# Nanobody variants against a calcium-binding protein

The nanobody covered a mostly helical surface of a calcium-binding protein, made up of exposed aromatic and aliphatic side chains, several acidic groups and a neighboring loop. All structures and outcomes here were computational predictions, untested by experiment.

Target sequence, possibly one domain of the protein: MVEEAIVDCYNESEQVTGLYTMIEDNLAVPFETTVLGVPVTVVRVQLTLRDEIVAVCRRAGTRQTVPLLDLPLPSPPPAGSEWIAAYHHWRRGG

Starting nanobody: EVQLVESGGGLVQAGGSLRLSCVASGIPIEYLFLAWYRQPPGNERDWVATILRDMTVYADSVKGRFTVSRDNAKNTLYLQMNSLEPEDTATYYCWDVIGKIWGQGTLVTVSS

This is the structural model for those sequences.
């Protein structure tokens, strides 16, 4: 019964893809922040195969990813960062 | 298949108000991930407001003036626009973020 009730609705993976789309379209990049005391430049976001949204960061010429939910935001935050807050909210209510 | 039809656009004086509607079909609206976008004349489409579940998110340029809501019984998304400015002049679109489906658009003109 429960499985039939959700057949015609968007599932969580599709919703995360929608959140990713809104973040990719609206989050102003590049921006700088500090992760564990190290300055990094966030250059874009990426959706992983496990349906997690990650920040792609550059530090001293190397690239690494940081889960977007763990990324500290600068003050003031970049334009479009309300979509990162939406992602936090979705994860908690979700 | 989701289909979206916008209405409610028109000519309004600066400082005025207007309510846009987006009627959805195919999926109950409470399960859709819908956004309002607008395209000013000669410019690209800009995001305006979004509703997902009970969460609403607004672009900075419209915060405090625009309110998004929905009526599940009518399968309709609304955009209440108050304190309109000439810069709000645009064609307004409803967009299914997941299905990548746009409505046809409704023109809003704000005169000074």
């Amino acid at each position: 019964m429960v499985e039939e009730a959700i057949v015609d609705c968007y599932n969580e993976s599709e919703q995360v893809t929608g959140l990713y789309t809104m973040i990719e379209d609206n989050l102003a990049v590049p921006f700088e922040t500090t992760v564990l005391g190290v300055p990094v430049t966030v250059v874009r976001v990426q959706l992983t195969l496990r349906d997690e949204i990650v920040a792609v960061c550059r530090r001293a010429g190397t690239r690494q990813t940081v889960p977007l939910l763990d990324l500290p935001l600068p003050s003031p935050p970049p334009a479009g960062s309300e979509w990162i807050a939406a992602y936090h909210h979705w994860r908690r209510g979700g | 298949e989701v289909q979206l039809v916008e209405s409610g656009g028109g000519l309004v004086q600066a400082g005025g108000s207007l309510r846009l509607s987006c009627v959805a079909s195919g999926i109950p609206i409470e399960y859709l991930f819908l956004a309002w976008y607008r395209q000013p004349p000669g410019n690209e489409r800009d995001w305006v407001a979004t509703i997902l579940r009970d969460m609403t998110v607004y672009a900075d340029s419209v915060k405090g003036r625009f309110t998004v809501s929905r009526d599940n019984a009518k399968n309709t998304l609304y955009l209440q626009m108050n304190s309109l400015e000439p810069e709000d002049t645009a064609t307004y679109y409803c967009w299914d973020v997941i299905g990548k489906i746009w409505g046809q658009g409704t023109l809003v003109t704000v005169s000074s």

Residues were numbered sequentially along each chain, without an antibody numbering scheme. All replacements were in the binder.

## T50G

T50 in CDR2 packed against target W83. Benchmarked against the starting design, the T50G variant ranked far higher for predicted binding. Glycine hardly reached W83, so removing the side chain probably relieved crowding around the large ring. T50G was carried forward.

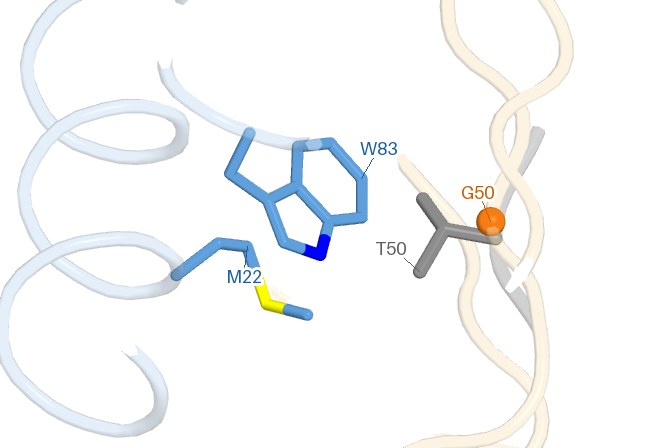
T50G beside target M22 and W83, with the old side chain in gray, the new in orange and target residues in blue. Each close-up shows one of several predicted models, with close polar atoms joined by dashes; some don't hold up in repeat predictions, and the text doesn't count them.

## V57L/D96G

V57 in CDR2 rested on target E82 and W83, and D96 in CDR3 hydrogen-bonded to target Y10. The predicted effect of V57L/D96G on binding, judged against the best design so far, was a large reduction. No reliable pose emerged. Leucine's shape or glycine's missing carboxylate could have been responsible, and both were dropped.

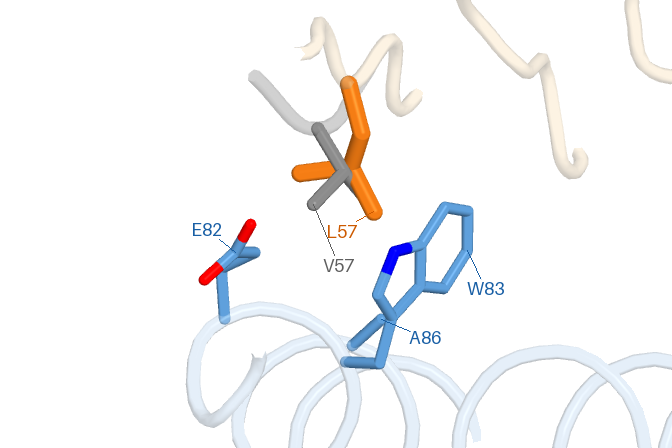
V57L near target E82, W83 and A86.

## F33M/D96Y

F33 in CDR1 lay against target G18, L19, M22 and W83, while D96 bonded to target Y10. With F33M/D96Y, the modelled interaction was undermined. Methionine kept the same partners, but tyrosine found no stable contact, and binder Y31, L32 and W95 lost packing. Losing either the rigid ring or the aspartate may have mattered. Neither replacement was kept.

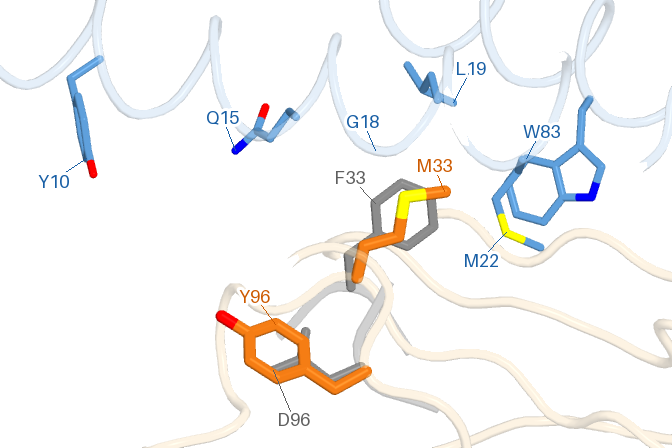
F33M/D96Y with target Y10, Q15, G18, L19, M22 and W83.

## V57Y/A59H

In CDR2, V57 packed on target E82 and W83, and A59 grazed E82. Given V57Y/A59H, the binder was predicted to bind about equally well. Tyrosine covered target W83 and A86 and hydrogen-bonded to H89, while histidine stayed marginal. Packing lost by binder M55 and W95 may have offset these gains. The pair was set aside.

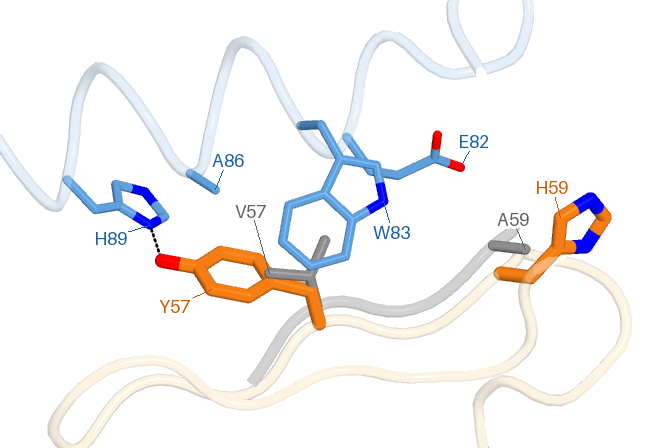
V57Y/A59H near target E82, W83, A86 and H89.

## G50T/M55L

G50 barely met target W83, and M55 in CDR2 lay on target A86 and H89. Against the best design so far, G50T/M55L ranked far lower for predicted binding and was discarded. Leucine kept methionine's partners, and threonine again pressed on W83. Given the first variant, renewed crowding was the likelier cause, though leucine was not tested alone.

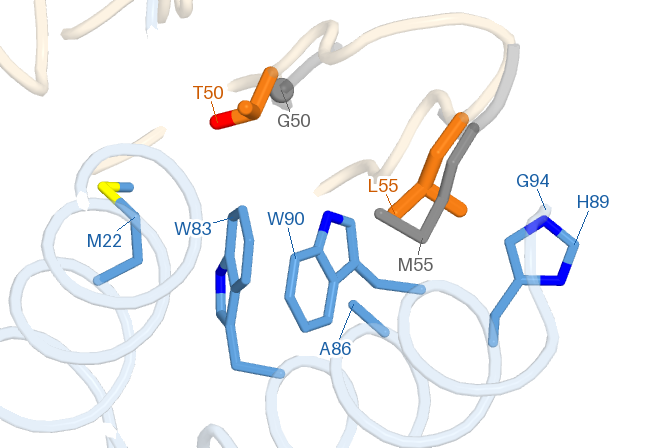
G50T/M55L with target M22, W83, A86, H89, W90 and G94.

## G26D/Y31H

In CDR1, G26 had no lasting target contact and Y31 touched target C9. The computed effect of G26D/Y31H on binding was roughly neutral. Aspartate found no partner and histidine still touched C9, suggesting that either ring suited this edge. Neither was adopted.

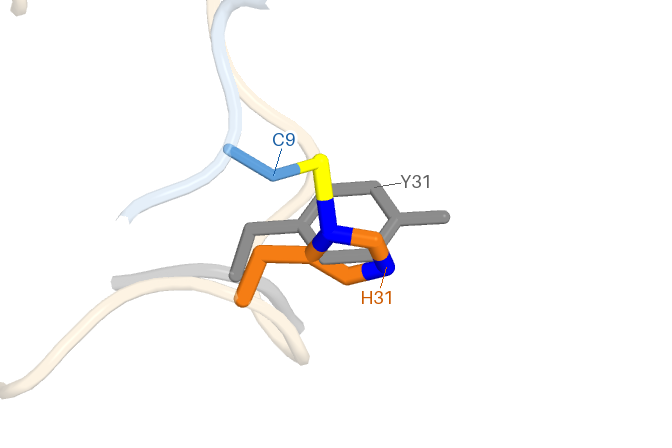
Y31H beside target C9.

## D54E/G99R

D54 in CDR2 skimmed target H89 and G94, and G99 in CDR3 skimmed target Y10. Due to D54E/G99R, the predicted interaction was reinforced, and both were carried forward. Glutamate made no steady contact, arginine only brushed target E14, and binder Y31, L32 and D96 lost contacts, including the bond to Y10. The contacts did not explain the gain, although added positive charge may have suited the acidic surroundings.

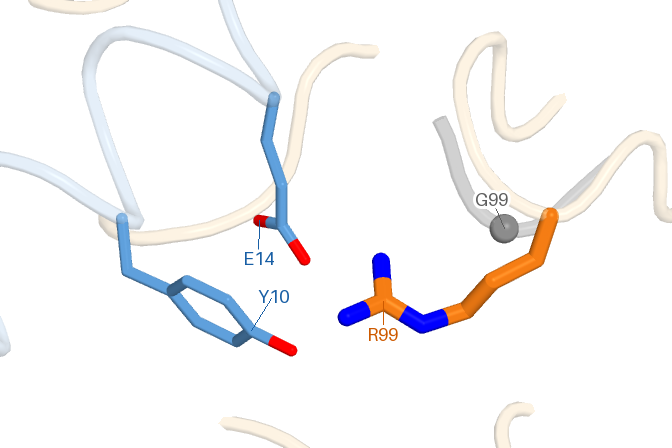
G99R near target Y10 and E14.

## V97F/R99K

In CDR3, V97 packed on target G18, T21 and M22, and R99 brushed target E14. With V97F/R99K, the binder was expected to bind better, and this became the best design so far.

The pose shifted. Phenylalanine covered target G18, M22 and W83, while binder F33 left G18, L19 and M22 for Q15. Lysine formed a salt bridge with target E14, packed on Y10 and hydrogen-bonded to the C9 backbone. Both the fuller hydrophobic cover and the charge pairing could have helped.

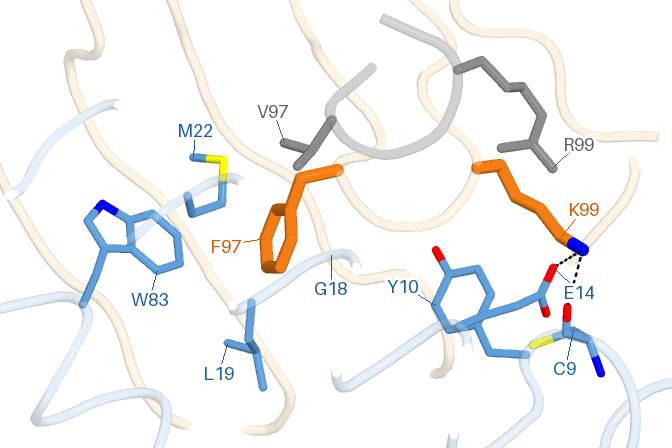
V97F/R99K with target C9, Y10, E14, G18, L19, M22 and W83.

## Y31A/G50F

Y31 now rested on target I6, and G50 still barely met target W83. Benchmarked against the best design so far, Y31A/G50F ranked far lower for predicted binding. Alanine only grazed the target loop. Phenylalanine packed on target E82, W83 and A86, but binder W47, V57 and K63 lost contacts nearby. This again suggested crowding at position 50, though removing Y31 may have contributed. Both were dropped.

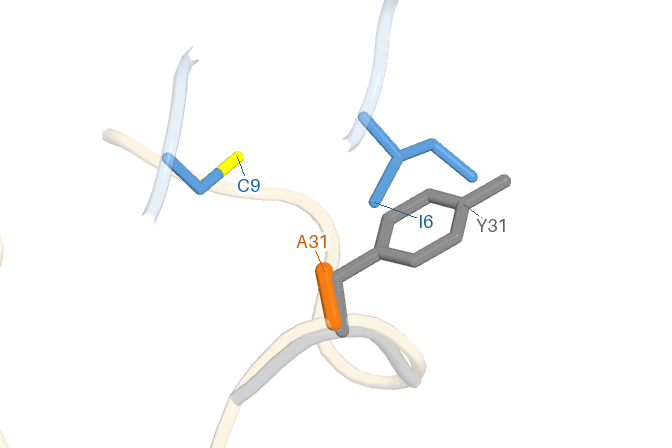
Y31A near target I6 and C9.

## D96N

In the best design so far, D96 both hydrogen-bonded to and packed against target Y10. The predicted effect of D96N on binding was a reduction, so aspartate stayed. Asparagine kept the bond but lost the packing. Since the two are similar in size, the carboxylate's charge or precise fit probably mattered beyond simply making a hydrogen bond.

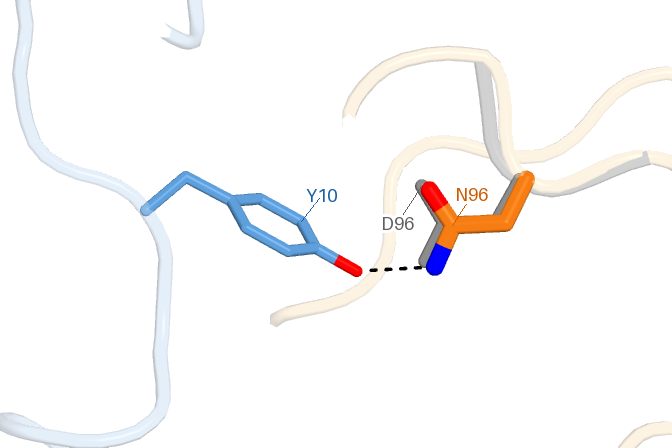
D96N beside target Y10.

## E54D/K99R

E54 grazed target H89 and G94, while K99 engaged target C9, Y10 and E14. Under E54D/K99R, the modelled interaction was essentially undisturbed. Aspartate gained a hydrogen bond to H89, and arginine kept the Y10 packing and E14 salt bridge but lost the C9 backbone bond. These changes, which preserved both charges, may have cancelled out. The pair was not retained.

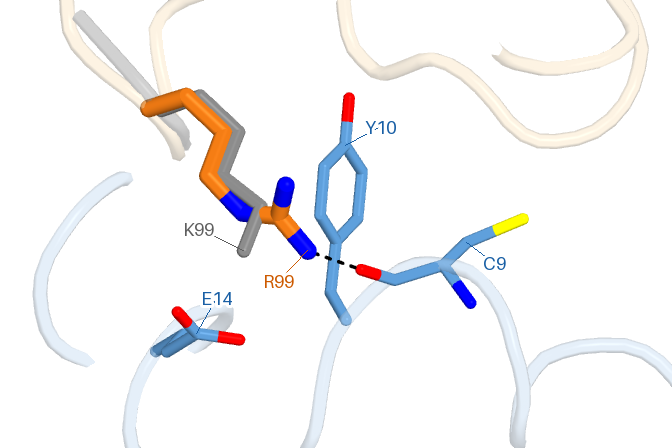
K99R with target C9, Y10 and E14.

## L32E/I98Q

L32 in CDR1 packed on target Y10, and I98 in CDR3 on target Y10, E14, Q15 and G18. Given L32E/I98Q, the binder was predicted to bind far worse, and its pose became uncertain. Polar groups probably suited the ring of Y10 poorly, and glutamate added negative charge to an acidic region. Their effects could not be separated, and both were discarded.

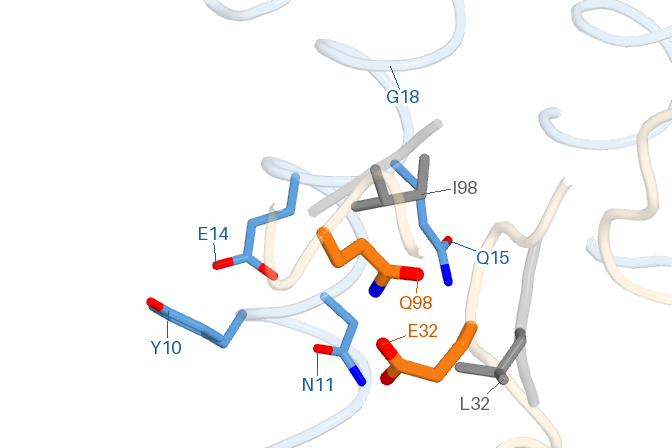
L32E/I98Q near target Y10, N11, E14, Q15 and G18.

## F97V

F97 covered target G18, M22 and W83. Compared with the best design so far, F97V ranked lower for predicted binding. Valine touched target T21 but no longer reached W83, and binder F33 returned to target G18, L19 and M22. This single reversal supported a contribution from the ring itself, probably through spanning both target helices. F97 stayed.

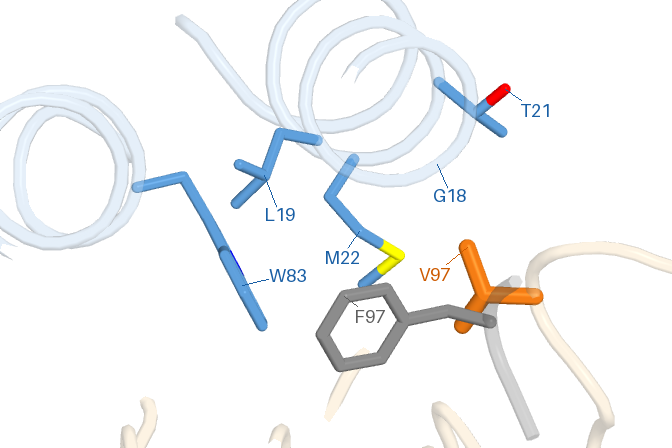
F97V with target G18, L19, T21, M22 and W83.

## L32M/E54D/I98P/K99R

L32 touched target Y10, and E54 grazed target H89 and G94. I98 lay on target Y10, E14, Q15 and G18, and K99 engaged C9, Y10 and E14. The computed effect of these four replacements on binding was an improvement, and all were carried forward.

Methionine barely reached target Y10, aspartate bonded to H89, and proline packed on Y10 and E14. Arginine kept the E14 salt bridge and bonded to the D8 and C9 backbones. Because E54D/K99R had been neutral, the gain probably required L32M, I98P or both. Proline may have stiffened CDR3 and positioned the arginine.

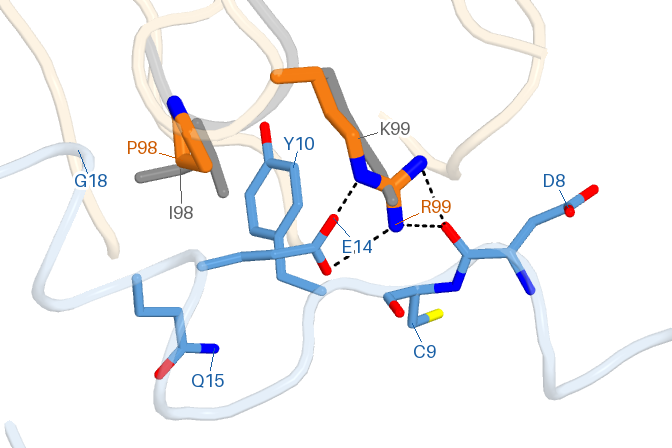
I98P/K99R with target D8, C9, Y10, E14, Q15 and G18.

## V57N

V57 still lay against target E82 and W83. Due to V57N, the predicted interaction was severely undermined, leaving no dependable pose. A small polar amide probably could not cover W83 as valine and tyrosine had. Valine was retained.

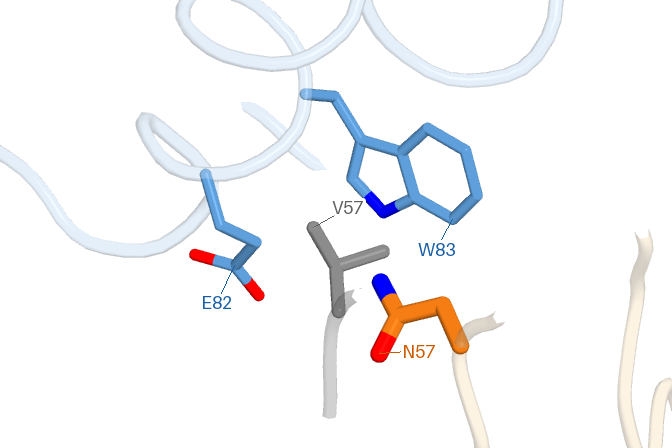
V57N beside target E82 and W83.

## M32R/P98V

M32 skimmed target Y10, and P98 packed on target Y10 and E14. With M32R/P98V, the binder was expected to bind far worse, and no trustworthy placement emerged. Arginine may have fitted poorly, or CDR3 may have lost a useful constraint, although isoleucine had been tolerated at position 98. Neither replacement was kept.

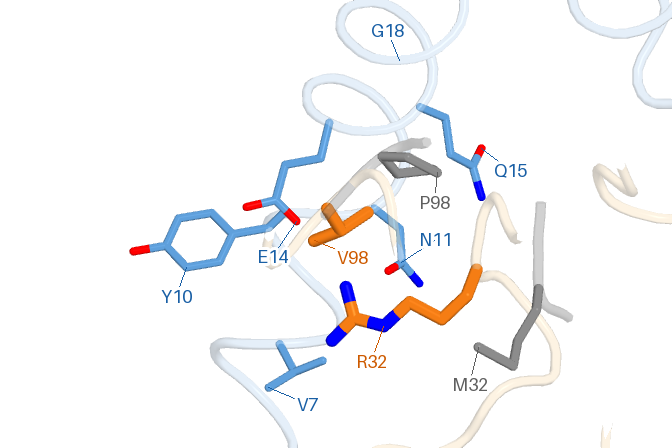
M32R/P98V near target V7, Y10, N11, E14, Q15 and G18.

## D96K

D96 bonded to and packed on target Y10. Benchmarked against the best design so far, D96K ranked far lower for predicted binding and gave no reliable pose. Lysine reversed the charge, added length and could not accept a hydrogen bond. Together with D96N, this suggested a need for a short acidic side chain, and D96 stayed.

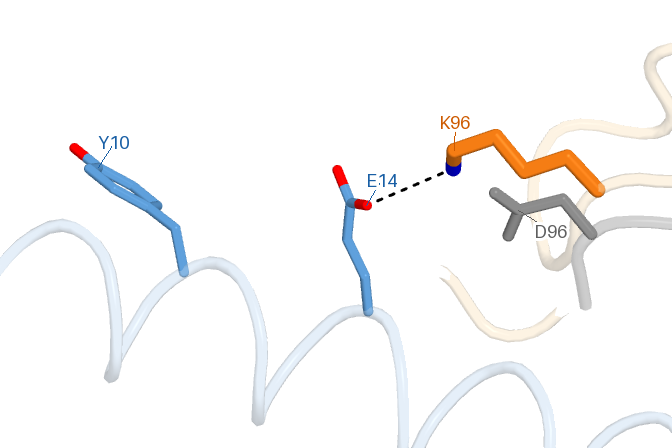
D96K near target Y10 and E14.

## What the predictions favored

The best design overall came from the L32M/E54D/I98P/K99R variant and differed from the start by L32M/T50G/V97F/I98P/G99R. Its predicted binding was far better than the start's, with a confidently modelled interface.

Final nanobody: EVQLVESGGGLVQAGGSLRLSCVASGIPIEYMFLAWYRQPPGNERDWVAGILRDMTVYADSVKGRFTVSRDNAKNTLYLQMNSLEPEDTATYYCWDFPRKIWGQGTLVTVSS

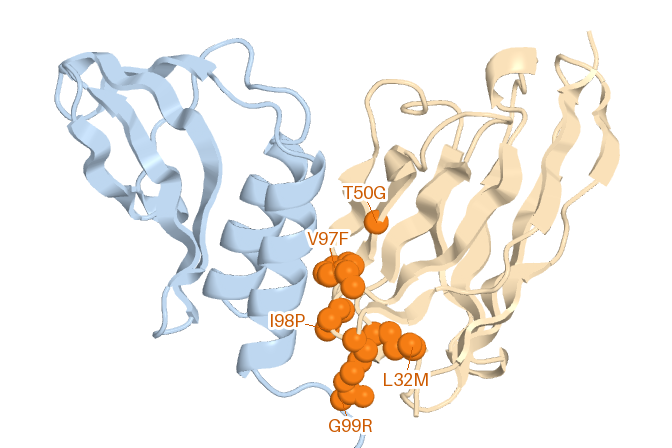
The final complex, with the target in pale blue, the binder in pale orange and side chains that differ from the start as orange spheres.

Around target M22 and W83, the predictions favored an aromatic ring at binder position 97, nonpolar cover at 57 and glycine at 50. Binder Y37 and W47, never varied, also packed on this patch.

Around target Y10 and E14, they favored aspartate at binder position 96, proline at 98 together with methionine at 32, and arginine or lysine at 99 to pair with E14. Binder I27 and F33 added packing on Y10, while R53, D54 and M55 held the target's H89 and W90 edge.

The predictions argued against bulk at binder position 50, a small polar residue at 57 and replacing D96. Charge at 32 also fared badly, though it was only tested alongside changes at 98.